Biochemist: The target is an SgcJ/EcaC family oxidoreductase from Phenylobacterium sp., with this sequence: MTQDIVRAVHAQWAAAFAKSDIEALVALHSTHALFLGSTPALRQGPDGVRAYFKALPPLDRPQAAFSEIVATPLGEDVINLAGIVTFTVGDHPPGRRRLSQVLVREDGVWRIAAHHVSPEN

The starting binder is a nanobody, numbered sequentially along its chain: QVQLVESGGRLVQTGGSLRLSCAASGDLFNIVNIGWFRQAPGKEREFVAAIRWRGGKTYYADSVAGRFTISRDNAKNTVALQMNSLKPEDTAIYYCAAQDRNKPFYKYSYWGQGTQVTVSS

Predicted complex (target, then binder):
């Protein structure tokens, strides 16, 4: 149950990232999202998430792979999770990042309310 | 080790055209993309267009696709942005930026000083 929800959200995120589909990425995030990506600025809400992805350089054959995910439900509508996301982009070195997220159910849909990636260390 | 100098920004009327130029110098061996970003007053910097330094593949933000054309003059190490059908929403400082293959994939590492484009009603 919990792992199936997380796997589905991560599959949609990876698919949207691979297509550079910014609106699909934004749609996976809560209206109250707090987003700390690979750059230092805190991004808030759908507009903040959109601004984050629009500021990235064009991504050549981008891929995101989620692994080592530990997820714990904190009630019926909240999932706390951590693990690894690995980014593969063109000729750049692969980037393993520590991932922390909170998923919330909004109007029957699971969305990312908190997102934080950091270097391994 | 890489320098970028923009030119060509000026005041134009809605519906007009303008060509920006970016002169690149220094050690260009590791450059992946050279592109254009823009920042309007009170807004975050956003991607406009980029061209892959080898092969010439081009990338455009949805907001400018079909109106703007990015190109490279290999003999002069310059990148041009032809901007047609300009709208007041295109008013911004336009920055040239370059991405280095040995730097993180999310980052353009070299930036020019910017050139102002103003589109009047």
């Amino acid at each position: 149950m919990t792992q199936d929800i997380v796997r589905a959200v991560h599959a949609q995120w990876a698919a949207a990232f691979a297509k550079s589909d910014i609106e699909a990425l934004v749609a996976l995030h809560s209206t109250h999202a707090l987003f700390l990506g690979s750059t230092p600025a805190l991004r808030q809400g759908p507009d903040g998430v959109r601004a984050y992805f629009k500021a990235l350089p064009p991504l050549d054959r981008p891929q995101a792979a989620f692994s080592e995910i530990v997820a714990t439900p904190l009630g019926e509508d909240v999932i706390n999770l951590a693990g690894i996301v690995t980014f593969t982009v063109g000729d750049h070195p692969p980037g393993r990042r520590r991932l922390s997220q909170v998923l919330v159910r909004e109007d029957g849909v699971w969305r990312i309310a908190a997102h934080h990636v950091s270097p391994e260390n | 080790q890489v320098q970028l100098v923009e030119s060509g920004g000026r005041l134009v009327q809605t519906g007009g055209s303008l060509r920006l130029s970016c002169a690149a110098s220094g050690d260009l061996f590791n450059i992946v993309n050279i592109g254009w970003f823009r920042q309007a007053p009170g807004k975050e910097r956003e991607f406009v267009a980029a061209i892959r330094w080898r092969g010439g593949k081009t990338y455009y933000a949805d907001s400018v696709a079909g109106r703007f054309t990015i190109s490279r003059d290999n003999a002069k190490n310059t990148v041009a942005l032809q901007m047609n059908s300009l709208k007041p929403e295109d008013t911004a400082i336009y920055y040239c930026a370059a991405q280095d293959r040995n730097k993180p994939f999310y980052k353009y590492s070299y930036w020019g000083q910017g050139t102002q484009v103003t589109v009047s009603s």

Structural biologist: Every structure and binding effect here is computed, not measured at the bench.

Biochemist: What do the binder swaps R52H, R101L and Y108F do together?

Structural biologist: They are predicted to impair binding. In the starting design, CDR2's R52 forms a salt bridge with target D60, while in CDR3, R101 grazes target D91, H92 and P93, and Y108 rests on P57 and P58. The mutant has no reliable placement, and no single swap can be blamed.

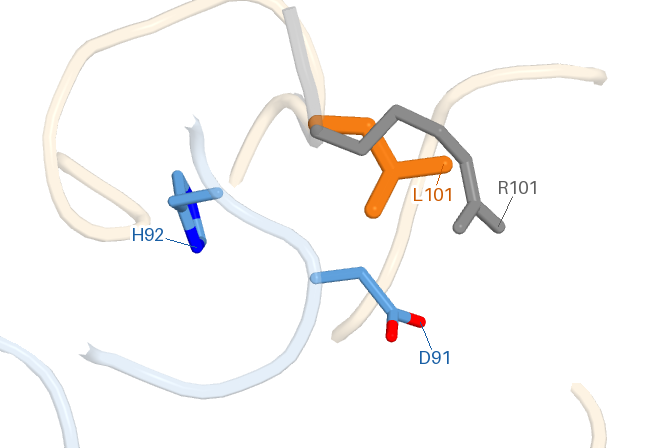
R101L overlaid on the earlier pose near D91 and H92, with the old side chain gray, the new one orange and target residues blue. Only one of the repeated predictions is pictured each time, with dashes for its possible hydrogen bonds; the text follows the consensus of the predictions, so the two can differ.

Biochemist: And Y106H, in CDR3?

Structural biologist: Predicted affinity is lower. The tyrosine lies against target loop residues S38 and T39; with histidine, the binding mode is uncertain. A smaller, more polar ring may cover that surface less well.

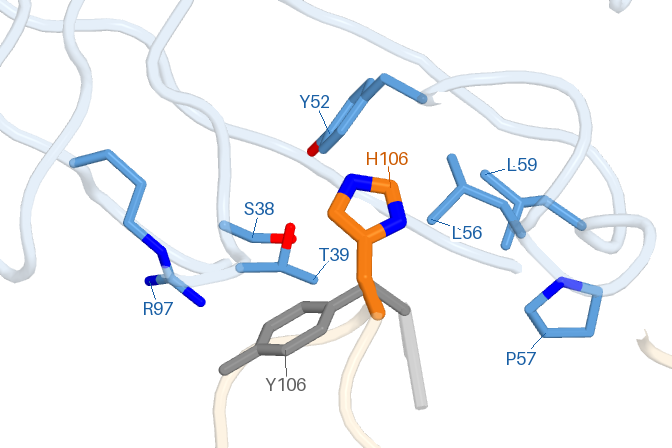
Y106H with target S38, T39 and L56.

Biochemist: What about its neighbor, with F105I?

Structural biologist: That is a poorer predicted binder. F105 nestles against a largely hydrophobic target patch of L59, F87, V89 and H92. Isoleucine is also hydrophobic but yields no dependable pose, so shape probably matters too.

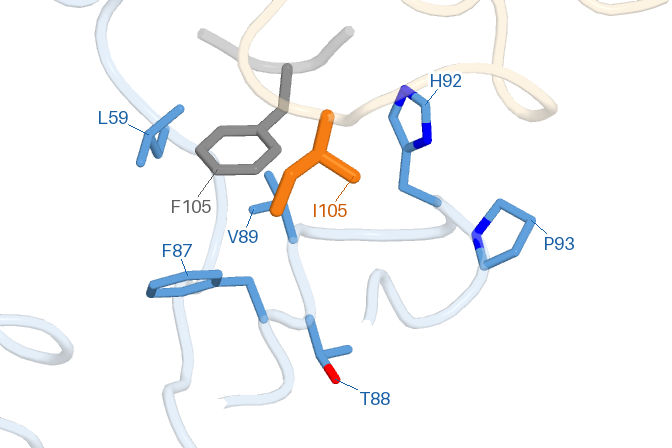
F105I with target L59, F87, V89 and H92.

Biochemist: Suppose N33L, F105Y and Y106M are combined.

Structural biologist: The mutant is expected to be a weaker binder. CDR1's N33 only brushes target P58, but the other swaps alter both rings that meet the hydrophobic patch and the S38 loop. The new contacts are unresolved, so the effects can't be separated.

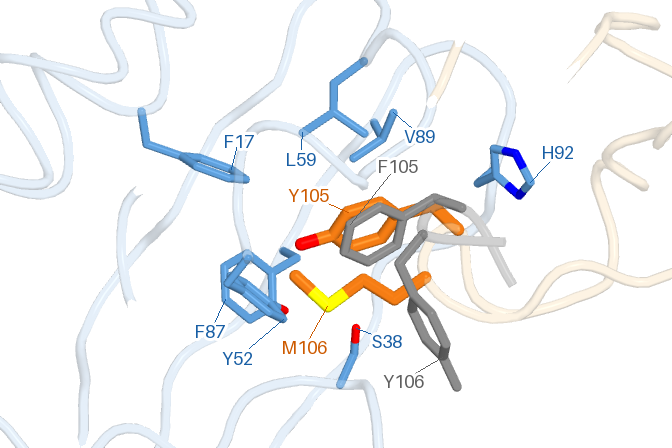
F105Y and Y106M with target S38, L59, F87 and V89.

Biochemist: How does Y106K fare?

Structural biologist: It is predicted to impair binding, so the starting design remains the incumbent. A flexible, charged chain replaces the ring against target S38 and T39, and no clear pose emerges. Together with histidine, this suggests the site prefers a broad, less polar side chain.

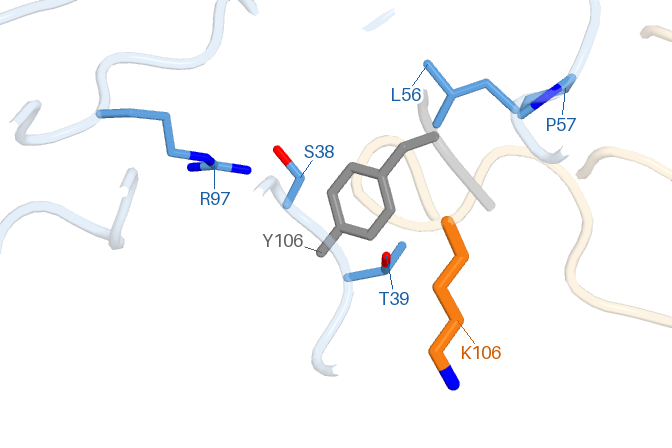
Y106K overlaid on the earlier pose near target S38, T39 and R97.

Biochemist: What happens with R52N, F105P and Y106W?

Structural biologist: Predicted affinity is higher, and this mutant becomes the incumbent. N52 gives up the salt bridge to target D60, but binder K57 takes it over. P105 keeps only target V89 and H92, while W106 retains S38, leaves T39 and reaches F87 and R97. Binder V32 gains contact with target H92, and binder A50 loses P58. Proline may make room for the large indole, though no swap can be credited alone.

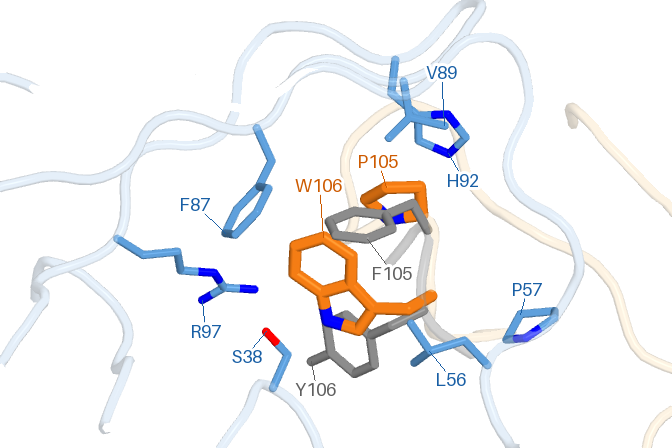
Y106W and F105P with target S38, F87, V89, H92 and R97.

Biochemist: On that background, what does R101S do?

Structural biologist: It makes a far poorer predicted binder. The incumbent's R101 hydrogen-bonds to the backbone of target D91. Serine may be too short to engage that loop, and the mutant can't be placed with confidence.

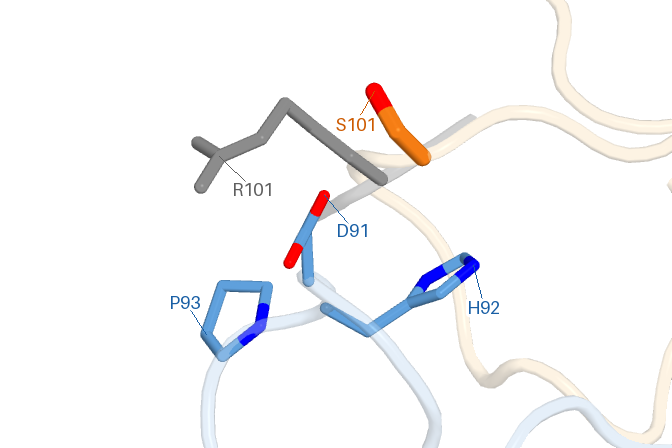
R101S with target D91, H92 and P93.

Biochemist: And Q99T with P105F and W106Y?

Structural biologist: Predicted affinity is much lower. Binder Q99 only skims target H92, while the other swaps restore the original rings, removing the proline at target V89 and the indole at F87. The pose becomes uncertain. This fits a role for that pair, but Q99T could contribute.

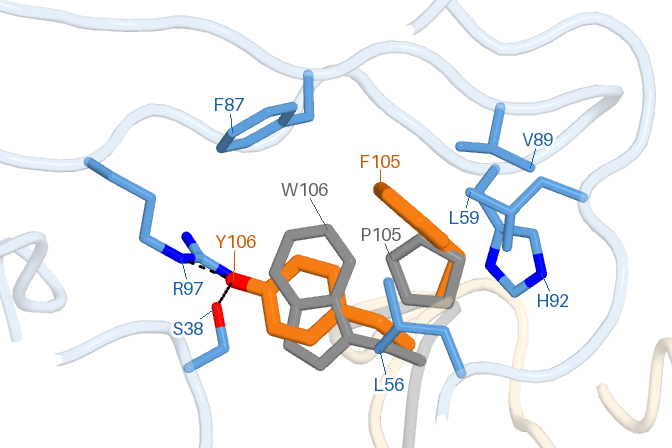
W106Y and P105F with target S38, F87, V89 and H92.

Biochemist: What about P104L, also in CDR3?

Structural biologist: It is expected to be a much weaker binder. P104 has no consistent target contact and the mutant has no trustworthy pose, so contacts don't explain it. Proline restricts the backbone and may hold the neighboring binder residues in position.

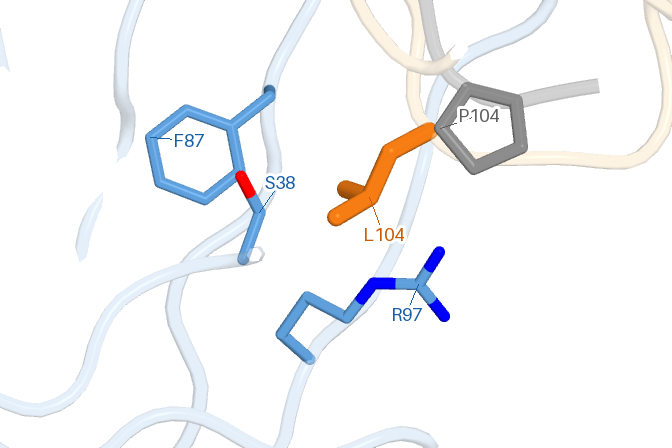
P104L with target S38, F87 and R97.

Biochemist: And the same swap one position along, P105L?

Structural biologist: That is predicted to impair binding severely. P105 fits against target V89 and H92, whereas leucine leaves the placement in doubt. Extra bulk beside binder W106, or a looser backbone, could be responsible.

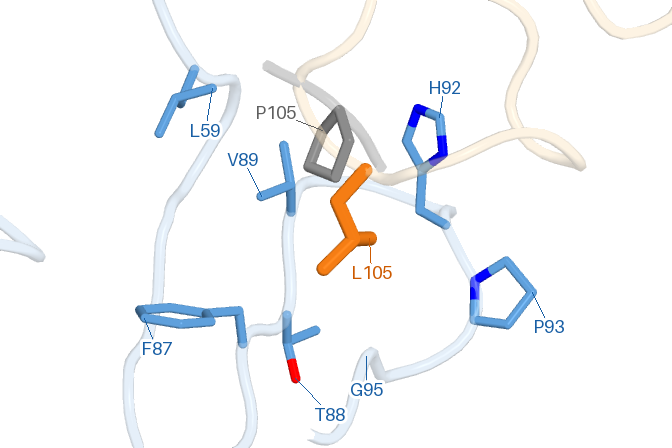
P105L with target F87, V89 and H92.

Biochemist: How do R101D, P105F and W106L do together?

Structural biologist: They give a far poorer predicted binder, with no settled pose. Aspartate replaces the arginine that bonded to target D91 and could repel that acidic residue. The proline at target V89 and the indole spanning S38, F87 and R97 also go, so any of the swaps might matter.

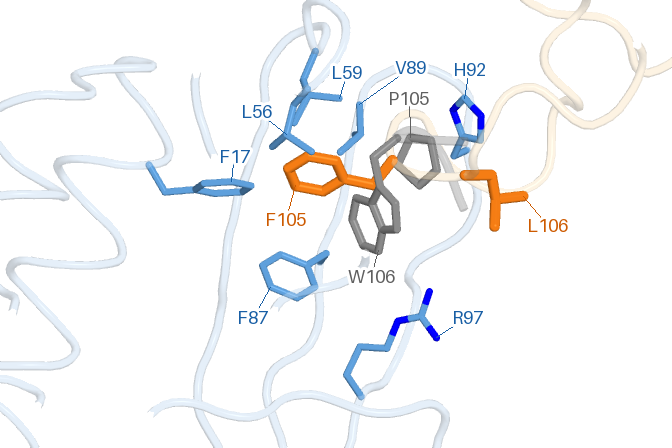
P105F and W106L overlaid on the earlier pose near target F87, V89 and R97.

Biochemist: What does R101F give?

Structural biologist: Lower predicted affinity, though the drop is smaller than with serine. Phenylalanine can't make arginine's hydrogen bond to target D91, and its own contacts are unresolved. A rigid ring may fit that loop awkwardly.

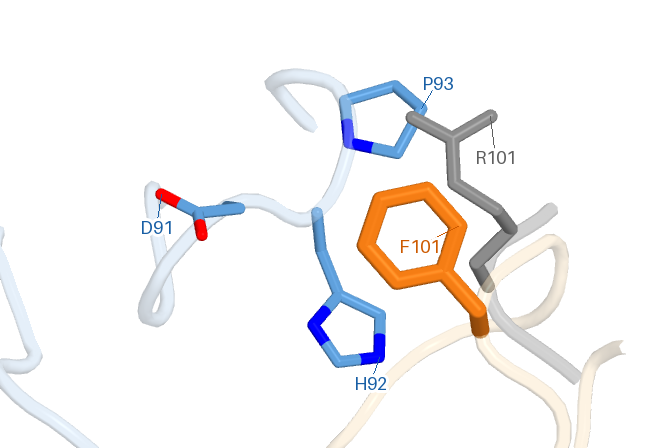
R101F with target D91, H92 and P93.

Biochemist: Over in CDR2, what about Y59M?

Structural biologist: Predicted binding is about the same, so the incumbent stays. Tyrosine sits against target P58, which methionine only grazes. Binder W106 gains target L56, while binder K57 comes near the like-charged target R61. These changes may offset one another.

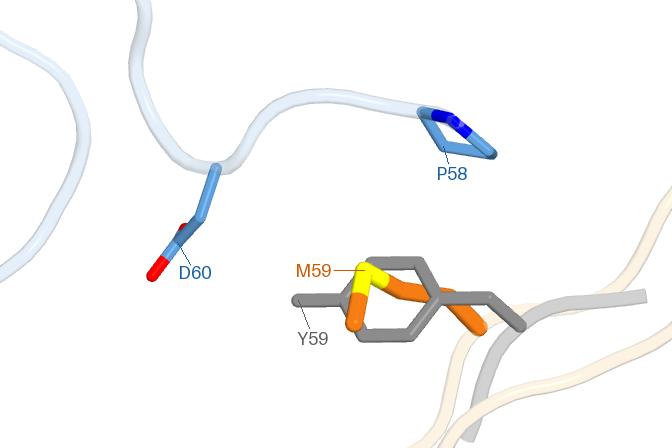
Y59M with target P58 and D60.

Biochemist: And K103V, in CDR3?

Structural biologist: The mutant is expected to be a weaker binder. Lysine and valine both make only glancing contact with target H92, so the contacts offer no explanation. Valine's branching might disturb the loop's shape.

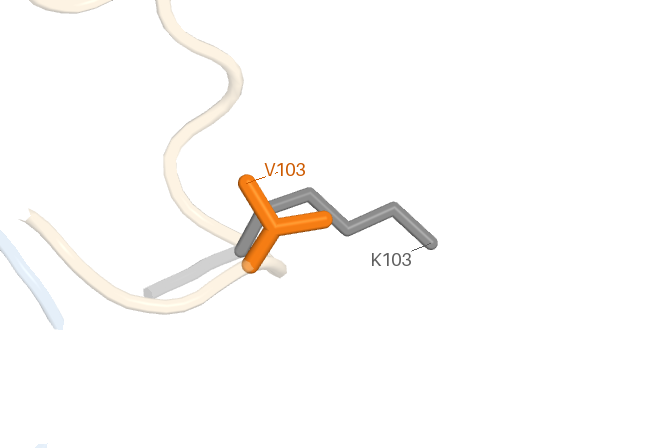
K103V, with no target residue close enough to be drawn.

Biochemist: What does R101L do on its own?

Structural biologist: It is predicted to improve binding, and the mutant becomes the incumbent. Arginine's hydrogen bond to target D91 gives way to leucine lying against D91 and H92. Since serine and phenylalanine both fall short, a medium-sized aliphatic chain seems to fit best. This swap was also in the first mutant, which shows how companions or background can mask a useful change.

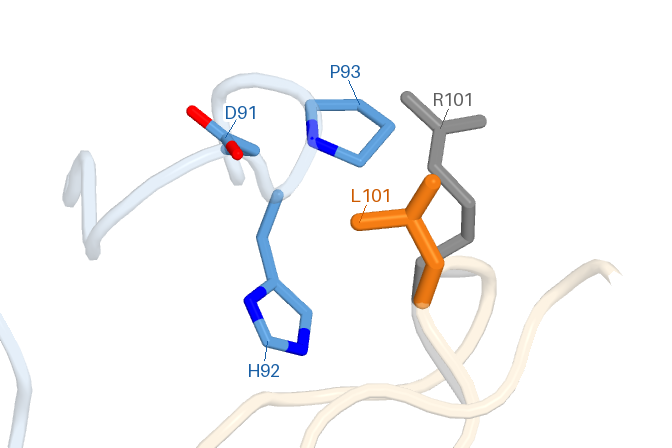
R101L with target D91, H92 and P93.

Biochemist: From there, what about Y108S?

Structural biologist: It is a better predicted binder and takes over as incumbent. Tyrosine leans on target P57, which serine scarcely reaches. However, the binder's framework gains contacts: F37 with target L56 and P57, and E46 with target K54. Binder V32 and Q99 lose contact with target H92. Removing the ring may let the framework settle closer.

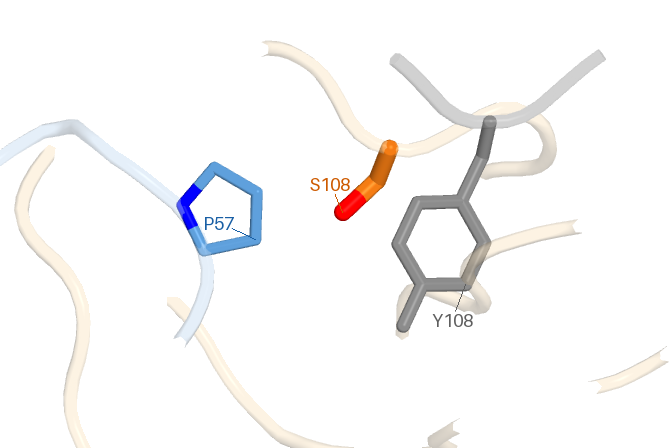
Y108S with target P57.

Biochemist: And W53L, in CDR2?

Structural biologist: Predicted affinity is far lower. Neither residue makes a lasting target contact, yet the binder shifts position and its K57 loses the salt bridge to target D60. Tryptophan may support CDR2's shape, acting on the interface indirectly.

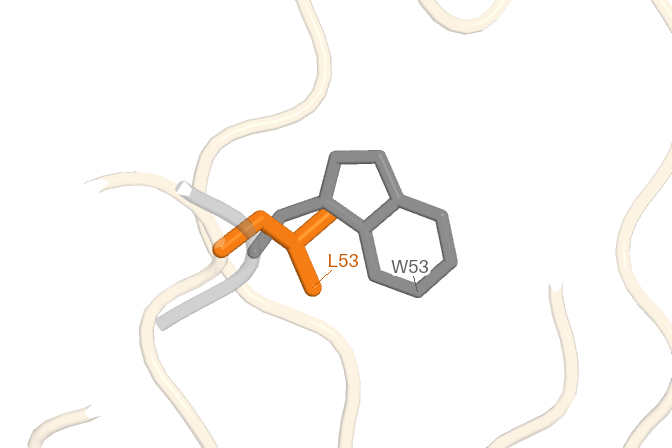
W53L with the old binder overlaid on the new pose and no target residue close enough to be drawn.

Biochemist: Which design comes out best overall?

Structural biologist: The one carrying R52N, R101L, F105P, Y106W and Y108S. It is expected to be a far stronger binder than the start, and its interface is modelled with confidence: QVQLVESGGRLVQTGGSLRLSCAASGDLFNIVNIGWFRQAPGKEREFVAAINWRGGKTYYADSVAGRFTISRDNAKNTVALQMNSLKPEDTAIYYCAAQDLNKPPWKSSYWGQGTQVTVSS

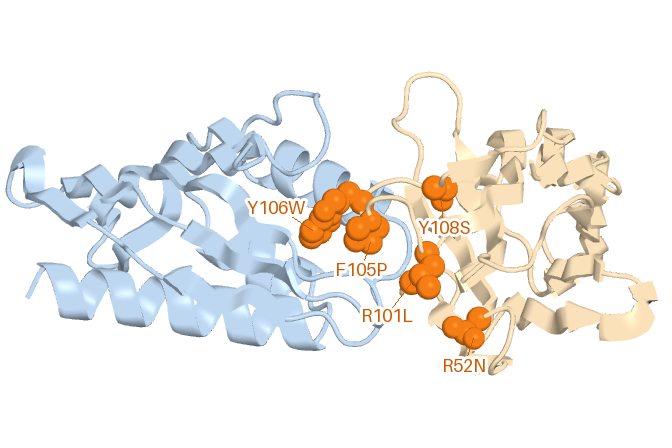
The final complex, with the target pale blue, the binder pale orange and side chains that differ from the start as orange spheres.

Biochemist: So what does this target want from a binder?

Structural biologist: The predictions favor a large aromatic at binder position 106, where tryptophan ends up against target F17, S38, L56, L59 and F87, paired with a compact proline at 105 against V89 and H92. Leucine suits 101, resting on target D91 and H92, while the backbones of binder L101 and K103 hydrogen-bond to H92.

The target's stretch from K54 to P58 is covered by binder F37, E46, F47, A50, Y59 and Q99, largely through packing, with hydrogen bonds from F47 and Q99 to the target backbone. A small serine at 108 appears to help that fit, and methionine is tolerated at 59. Complementary charges complete the interface: binder E44 with target R43, and binder K57 with target D60.

The predictions disfavor histidine or lysine at 106, branched aliphatic chains at 105, serine or phenylalanine at 101, and valine at 103. They also favor keeping binder W53 and P104, which make no consistent target contact but may shape the loops that do.